# Fitting a nanobody to a SnoaL-like domain protein

The site on this SnoaL-like domain protein from Thermaceae posed a mixed chemical problem. Greasy leucines, prolines and aromatic rings lay beside charged side chains and exposed backbone, so a binder had to cover nonpolar surface without leaving polar groups unpartnered. All structures and binding effects described here were computed, not measured in a laboratory.

Target sequence: MTRARYEAYIRRFNAQDLSVFEEFLWPEVRVLNGTLELLGREAMQAHYARIWRTFRETLEIERWVGDGEGVAVQMRAHFEALRDDPASPFGPVAAGERFEFEGLVLYRVQDGRFTEIRVAYNRFTHTDREGRKRELGIPH

Starting nanobody sequence: QVQLVESGGGLVQPRGSLRLSCAASGFTSALYSISWYRQAPGKEREMVSTIYPFFGRTNYSDSVKGRFTISRDNAKNTVYLHMNSLKPEDTAVYYCNAATATDSPWGQGTQVTVSS

In silico complex, binder last:
Amino acid sequence: MTRARYEAYIRRFNAQDLSVFEEFLWPEVRVLNGTLELLGREAMQAHYARIWRTFRETLEIERWVGDGEGVAVQMRAHFEALRDDPASPFGPVAAGERFEFEGLVLYRVQDGRFTEIRVAYNRFTHTDREGRKRELGIPH
Amino acid sequence: QVQLVESGGGLVQPRGSLRLSCAASGFTSALYSISWYRQAPGKEREMVSTIYPFFGRTNYSDSVKGRFTISRDNAKNTVYLHMNSLKPEDTAVYYCNAATATDSPWGQGTQVTVSS
Repeated sequence: MTRARYEAYIRRFNAQDLSVFEEFLWPEVRVLNGTLELLGREAMQAHYARIWRTFRETLEIERWVGDGEGVAVQMRAHFEALRDDPASPFGPVAAGERFEFEGLVLYRVQDGRFTEIRVAYNRFTHTDREGRKRELGIPH
Repeated sequence: QVQLVESGGGLVQPRGSLRLSCAASGFTSALYSISWYRQAPGKEREMVSTIYPFFGRTNYSDSVKGRFTISRDNAKNTVYLHMNSLKPEDTAVYYCNAATATDSPWGQGTQVTVSS
């Protein structure tokens, strides 16, 4: 996995292009994100379709380390609720609320596709519509 | 197919305690939350408590705050509702409900009866 190919993945992710997962994920990809475990490309597509129904999500890569077998990144993710959603994946939200992830993501790579994605949190924060911030628990 | 199985209901005296369990299995999409709802005869189903496993956040209806506690056993994929200081008004069928990326399945329900 080259840095250029990884950055192409991030650009399509940030465009909320669900088809990116067909190109970049192994069919039986495993995703471990705190207590959230996804198995297979279809589960990934369903998860992000649900997230992006309510949130604009933007990933920023602060550091990148990679070789032919793996990628590790220092990542920041921004979520902005575009609408009210009483059943959102992050709990009830109103339009304008924000969430921020800061942490590390480790990818295993085979044939230019991700076979495993592991997310480790340094910080996860919520900002209400009045700008008040609170730190959420770190998922394990 | 997602399956939710409630257990632990029964007959209990007022001011007594009871623990309900919701065992979850068969998920093929992301699990966002597990909730307990209850429905007394002739009433609409109402939310009792919700747990969001990802952040460990919990919510409670006003009618149960301070008396009920929701918790999750990560190893067993089971959610518990610990009910204390039970009242006759708590008599209902208790259901667990999951919110996933694709659907919102329900369990079969377990009867809780608080005798007067």

Residues are numbered sequentially along each chain, not by an antibody scheme. Every mutation was made in the binder, and each mutant was compared with the parent sequence, meaning the best design up to that point.

## The aromatic residues of CDR1 and CDR2

The first mutant combined A30Y in CDR1 with F54I in CDR2. Ala30 had rested on target His47, and Phe54 against target Asn33, Leu36, Tyr121 and Pro139. For this mutant, predicted affinity fell far below that of the parent sequence. No reliable binding arrangement emerged, so crowding at position 30 and loss of the ring at 54 were only possible explanations.

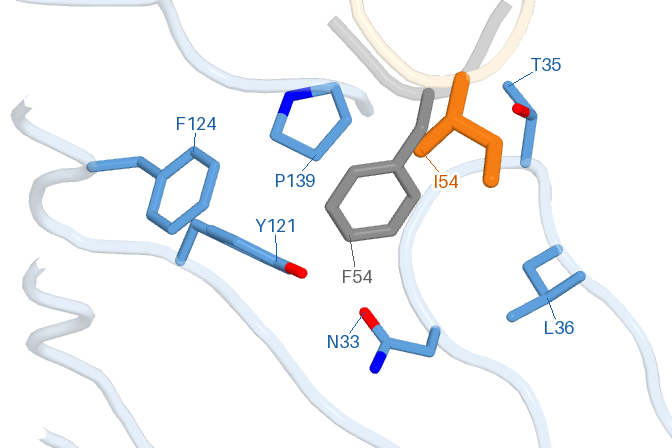
F54I is shown with the old side chain in gray, the new one in orange and target residues, including Leu36, Tyr121 and Pro139, in blue. The close-ups each come from a single predicted structure, whose polar contacts are dashed; the text goes by what most predictions agree on, which may be fewer bonds.

A30M came with Y32N, both in CDR1. Like Ala30, Tyr32 had touched target His47, but it also hydrogen-bonded to it and leaned on target Arg50 and Pro89. Through these mutations, computed affinity dropped sharply. The binder could not be placed with confidence, perhaps because asparagine was too short to replace the tyrosine or methionine too long for its space.

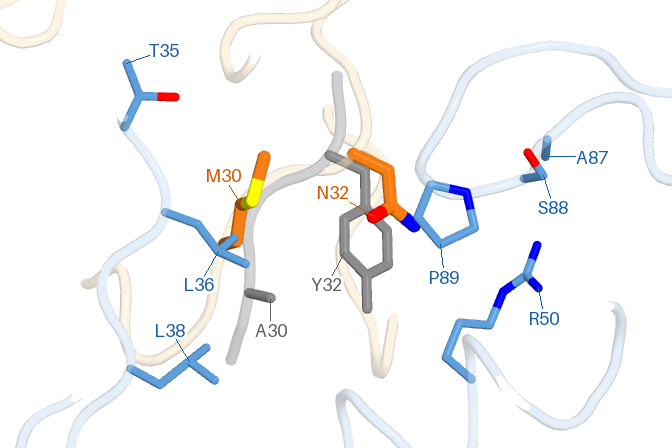
The A30M, Y32N mutant is laid onto the parent's pose near target Leu36, Arg50 and Pro89.

In CDR2, Y52F and F55R altered a tyrosine lying on target Gly91 and a phenylalanine touching target Phe90 and Phe124. When these were introduced, what we saw was much looser predicted binding. Phe52 added target Pro92, while Arg55 kept only Phe124 and binder Phe54 took up Phe90. Placing a charge among aromatic rings was the likelier cost.

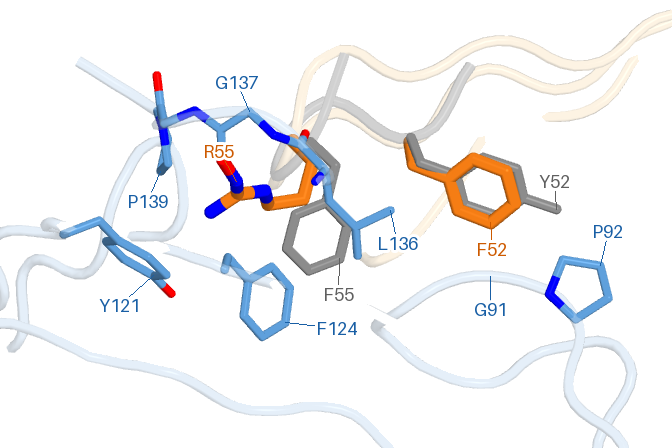
F55R and Y52F are shown with target Gly91, Pro92, Tyr121 and Phe124.

Y32G and Y52H replaced the tyrosine against target His47, Arg50 and Pro89 and the one against target Gly91. Applied to the parent sequence, the pair was predicted to disfavor binding strongly. Gly32 made no lasting contact, the binder shifted, and its Phe54 left target Asn33, Leu36 and Tyr121. New contacts, including a hydrogen bond from His52 to the backbone of target Pro89, apparently could not compensate.

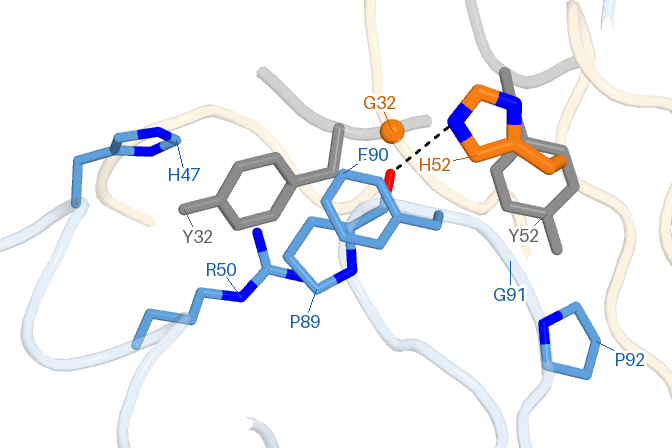
Y52H and Y32G are shown with target His47, Arg50 and Pro89 through Pro92.

L31F changed a CDR1 leucine that only grazed target Leu36, while Y32R replaced the ring bonded to target His47. Modelled binding strength seemed far lower than for the parent sequence. There was no dependable structure to inspect, although an arginine near target Arg50 might have been repelled.

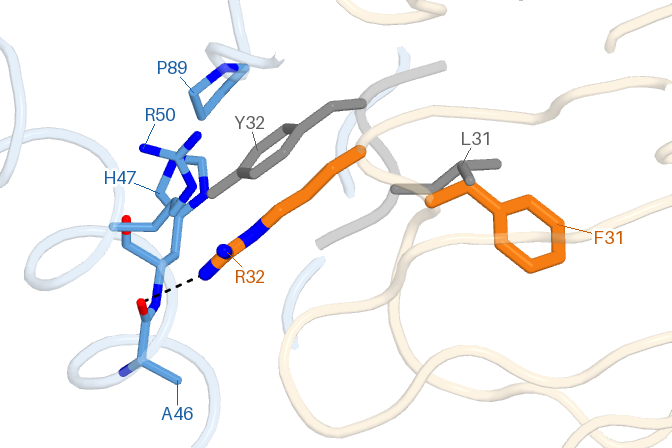
Y32R and L31F are shown near target Ala46, His47, Arg50 and Pro89.

Y32W enlarged that same ring, and T102I changed a CDR3 threonine lightly touching target Ala46. For this mutant, predicted affinity fell steeply. The binder shifted, Trp32 retained only target Arg50, and Ile102 found no stable partner. Aromatic character alone seemed insufficient at position 32, where tyrosine's size and hydroxyl may both have mattered.

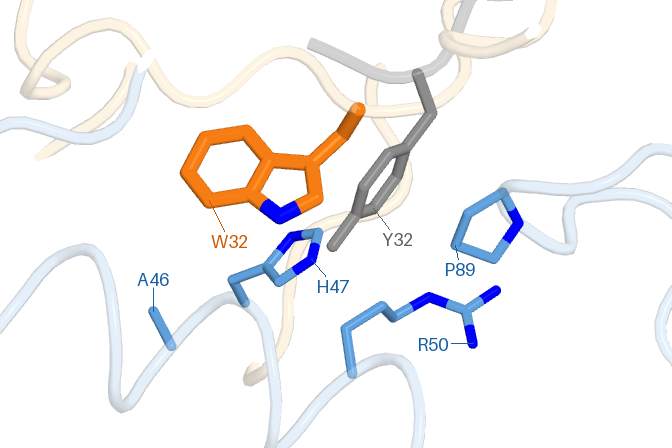
Y32W is shown with target Ala46, His47, Arg50 and Pro89.

F54N and F55S put small polar groups in place of the CDR2 rings that had covered target residues including Leu36, Phe90, Tyr121 and Phe124. With the binder so modified, its computed affinity fell a long way. It adopted a different pose, with both new residues hydrogen-bonding to target Glu42. The nonpolar tip of CDR2 had probably anchored the original arrangement.

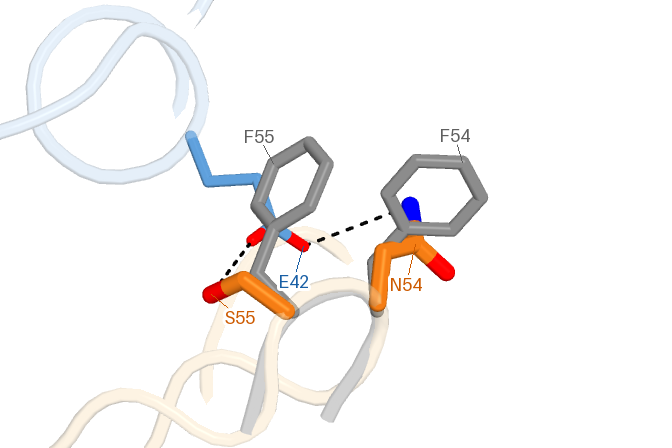
F54N and F55S are shown beside target Glu42, with the old binder laid onto the new pose.

Y52W and P53L were made in the still unchanged starting sequence, where Tyr52 lay on target Gly91 and the backbone of Pro53 hydrogen-bonded to target Thr35. Introducing them gave tighter predicted binding, and this mutant became the parent sequence. Trp52 covered target Gly91 and Pro92, whereas Leu53 merely brushed Thr35. The broader ring plausibly suited this glycine and proline surface, but neither mutation was tested alone.

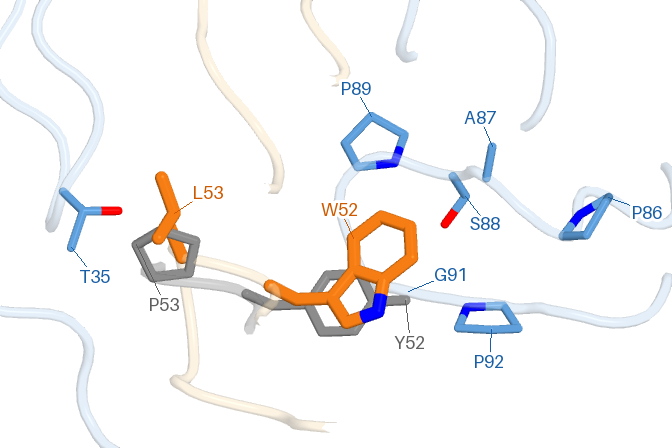
Y52W and P53L are shown with target Thr35, Ala87, Ser88, Gly91 and Pro92.

## CDR1 and the target strand around Glu37

T28V and A30S altered CDR1, where Thr28 had skimmed target Ala43 and Ala30 had sat on target His47. Applied together, they favored binding in the prediction and were carried forward. Val28 had no persistent contact, and Ser30 only grazed target Leu36 and Glu37. However, binder Phe27 now lay against target Glu37 and Leu39, and binder Ser29 formed a backbone-to-backbone hydrogen bond with Glu37. The benefit therefore seemed indirect, with the loop settling along the target strand.

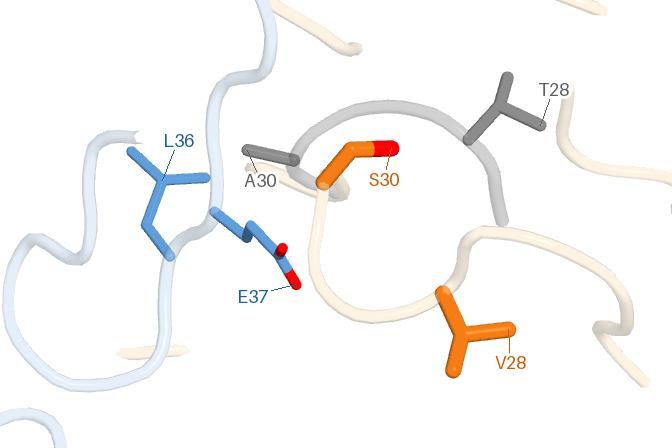
A30S and T28V are shown near target Leu36 and Glu37, with the old binder laid onto the new pose.

L31K was paired with A99V in CDR3. Leu31 had only brushed target Leu36, and Ala99 had no regular partner. Predicted binding strength seemed far lower than for the parent sequence. The new side chains touched no more than the old, yet binder Phe27 and Ser29 lost contacts with target Glu37, and Trp52 lost target Ala87. Residues with little direct contact may thus have helped to shape the loops.

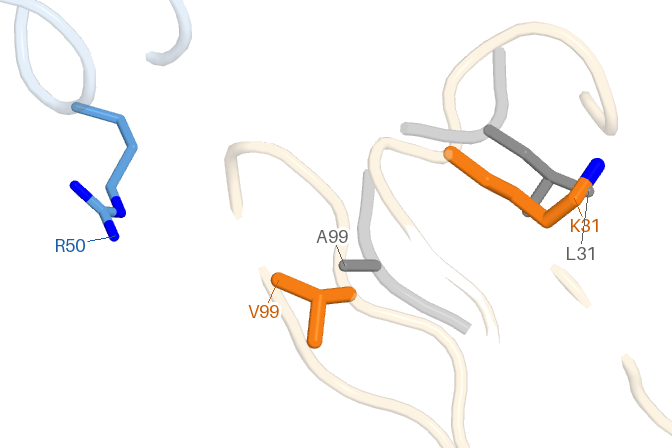
L31K and A99V are shown with target Arg50.

S30H and Y32D replaced the serine at the edge of target Leu36 and Glu37 and the tyrosine now touching target Leu36 and bonded to His47. For this mutant, expected affinity dropped greatly, and no trustworthy pose was found. Histidine may have been too bulky, and aspartate could not supply a ring's packing surface.

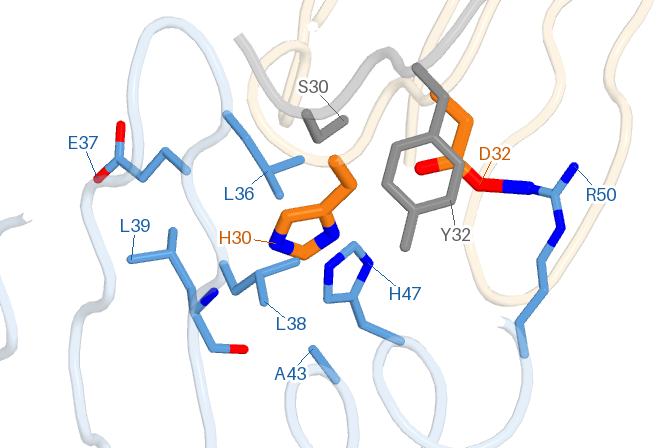
Y32D and S30H are shown with target Leu36, Glu37, His47 and Arg50.

## The target's loops and the helix beside CDR3

W52F came with A99E. Trp52 had spread across target Ala87, Gly91 and Pro92 and hydrogen-bonded to the backbone of target Ser88, while Ala99 remained unengaged. Through these mutations, computed affinity held about steady, and the parent sequence was kept. Phe52 preserved the packing without the hydrogen bond, and Glu99 formed a salt bridge with target Arg50. The loss and the gain may have cancelled.

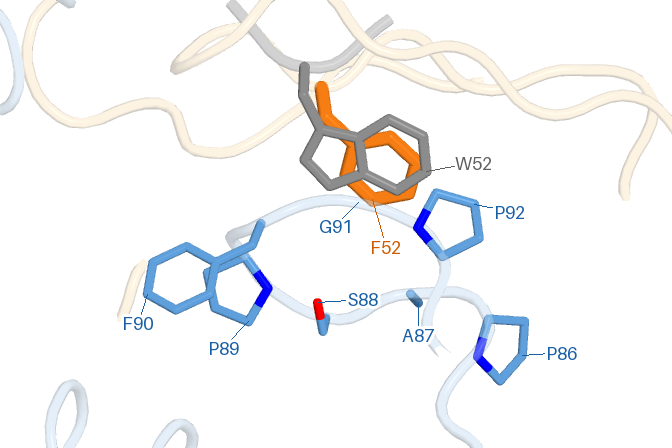
W52F is shown against the target loop from Pro86 to Pro92.

W52G and A99R changed the same loop-covering tryptophan and unengaged alanine. When they were introduced, we saw looser predicted binding. Gly52 scarcely reached target Gly91, and Arg99 lay against the like-charged target Arg50. Binder Arg57 exchanged its contacts with target Phe90 and Gly91 for Pro92 and a salt bridge to target Glu97. Both the missing ring and charge repulsion could have contributed.

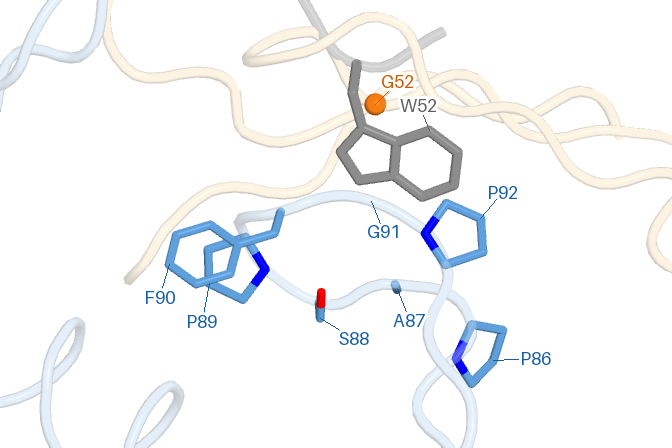
W52G is shown against the target loop from Pro86 to Pro92.

Y32P replaced the tyrosine against target Leu36 and His47, and T100M changed a CDR3 threonine with no consistent contact. Applied to the parent sequence, they were predicted to disfavor binding heavily. The binder's placement became uncertain. Proline offered neither an aromatic face nor a hydroxyl, and it may also have distorted CDR1.

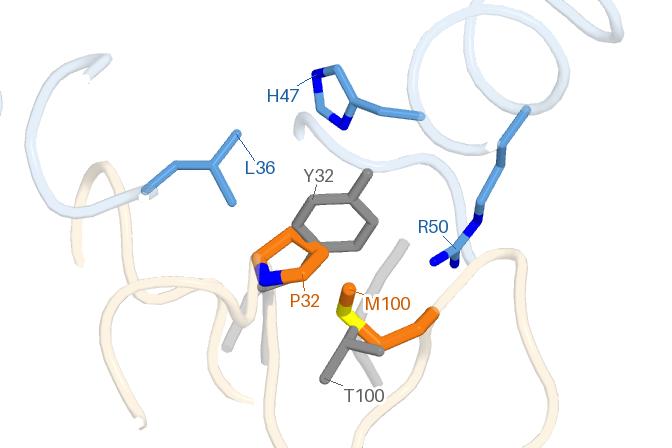
Y32P and T100M are shown with target Leu36, His47 and Arg50.

F54M was combined with A99P. In this parent, Phe54 rested only on target Pro139, and Ala99 still lacked a steady partner. Modelled binding strength seemed higher, and the mutant became the parent sequence. Met54 reached target Leu36 as well as Pro139, binder Phe55 gained target Gly137, and Pro99 made no lasting contact. Flexible, nonpolar methionine may have fitted better, or proline may have steadied CDR3; their effects could not be separated.

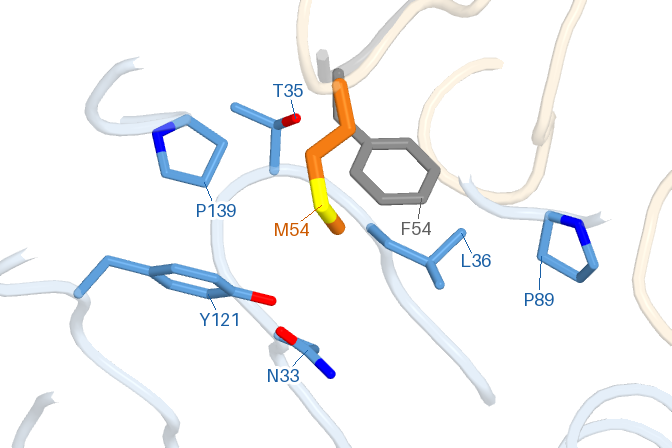
F54M is shown with target Asn33, Leu36, Tyr121 and Pro139.

N59A shortened a CDR2 residue lying on target Pro92, and A101L enlarged a CDR3 residue set against target Ala46 and His47. For this mutant, predicted affinity fell. Ala59 hardly reached Pro92. Leu101 added target Ala43, but binder Thr102 lost it, while Met54 gained target Tyr121. The leucine may simply have displaced its neighbor, leaving the loss at Pro92 unrepaid.

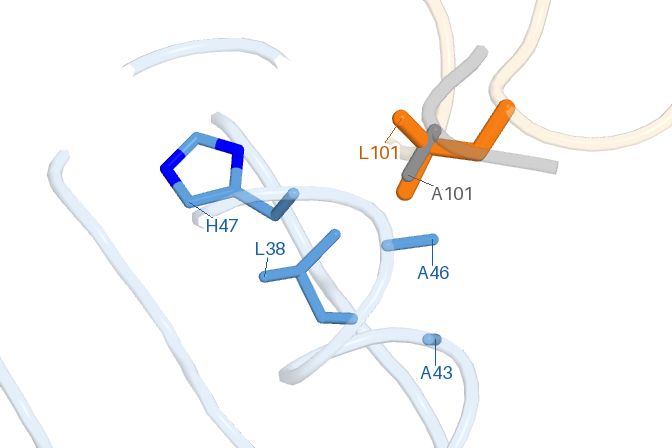
A101L is shown with target Leu38, Ala43, Ala46 and His47.

W52Y and M54F restored the starting residues at those positions. Trp52 had engaged target Ala87, Ser88, Gly91 and Pro92, and Met54 had touched target Leu36 and Pro139. With the binder modified this way, its computed affinity fell. Tyr52 lacked the Ala87 contact and the Ser88 hydrogen bond. Phe54 added target Asn33 and Tyr121, but binder Phe55 lost Tyr121, suggesting that wider contact by one residue need not improve the whole interface.

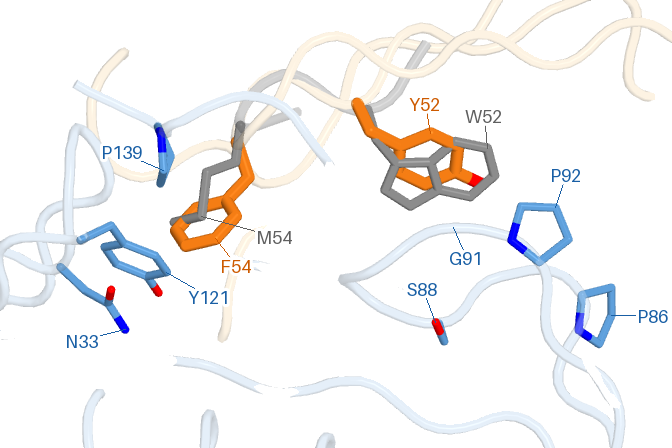
W52Y and M54F are shown with target Asn33, Ser88, Gly91, Pro92, Tyr121 and Pro139.

## The whole interface

The best design carried T28V, A30S, Y52W, P53L, F54M and A99P. It was predicted to bind far better than the starting nanobody, and its interface was modelled with confidence.

Final sequence: QVQLVESGGGLVQPRGSLRLSCAASGFVSSLYSISWYRQAPGKEREMVSTIWLMFGRTNYSDSVKGRFTISRDNAKNTVYLHMNSLKPEDTAVYYCNAPTATDSPWGQGTQVTVSS

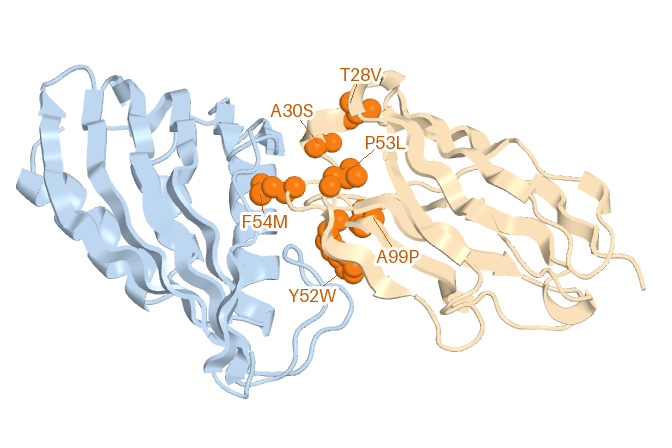
The final complex is shown with the target in pale blue, the binder in pale orange and the side chains that differ from the start as orange spheres.

Because mutations always came in pairs, the preferences at single positions remained inferences. In CDR1, the predictions favored keeping Tyr32 against target His47, as every mutant that replaced it fared far worse. They also favored a small residue at position 30, with binder Phe27 and Ser29 lying along the target strand at Glu37.

In CDR2, they favored an aromatic ring at position 52 over target Gly91 and Pro92, with tryptophan adding a hydrogen bond to the target backbone. Binder Arg57 and Asn59 supported that same target loop. Positions 54 and 55 did best as nonpolar residues, methionine and phenylalanine, covering target Leu36, Tyr121, Phe124 and Pro139. In CDR3, the small Ala101 and Thr102 suited the target helix, and position 99 accommodated proline or glutamate.

The predictions argued against bulk at position 30, polar or charged groups at 54 and 55, and positive charge near target Arg50. They also suggested care with Leu31, which made almost no contact, although both mutants that changed it were predicted to bind much more weakly.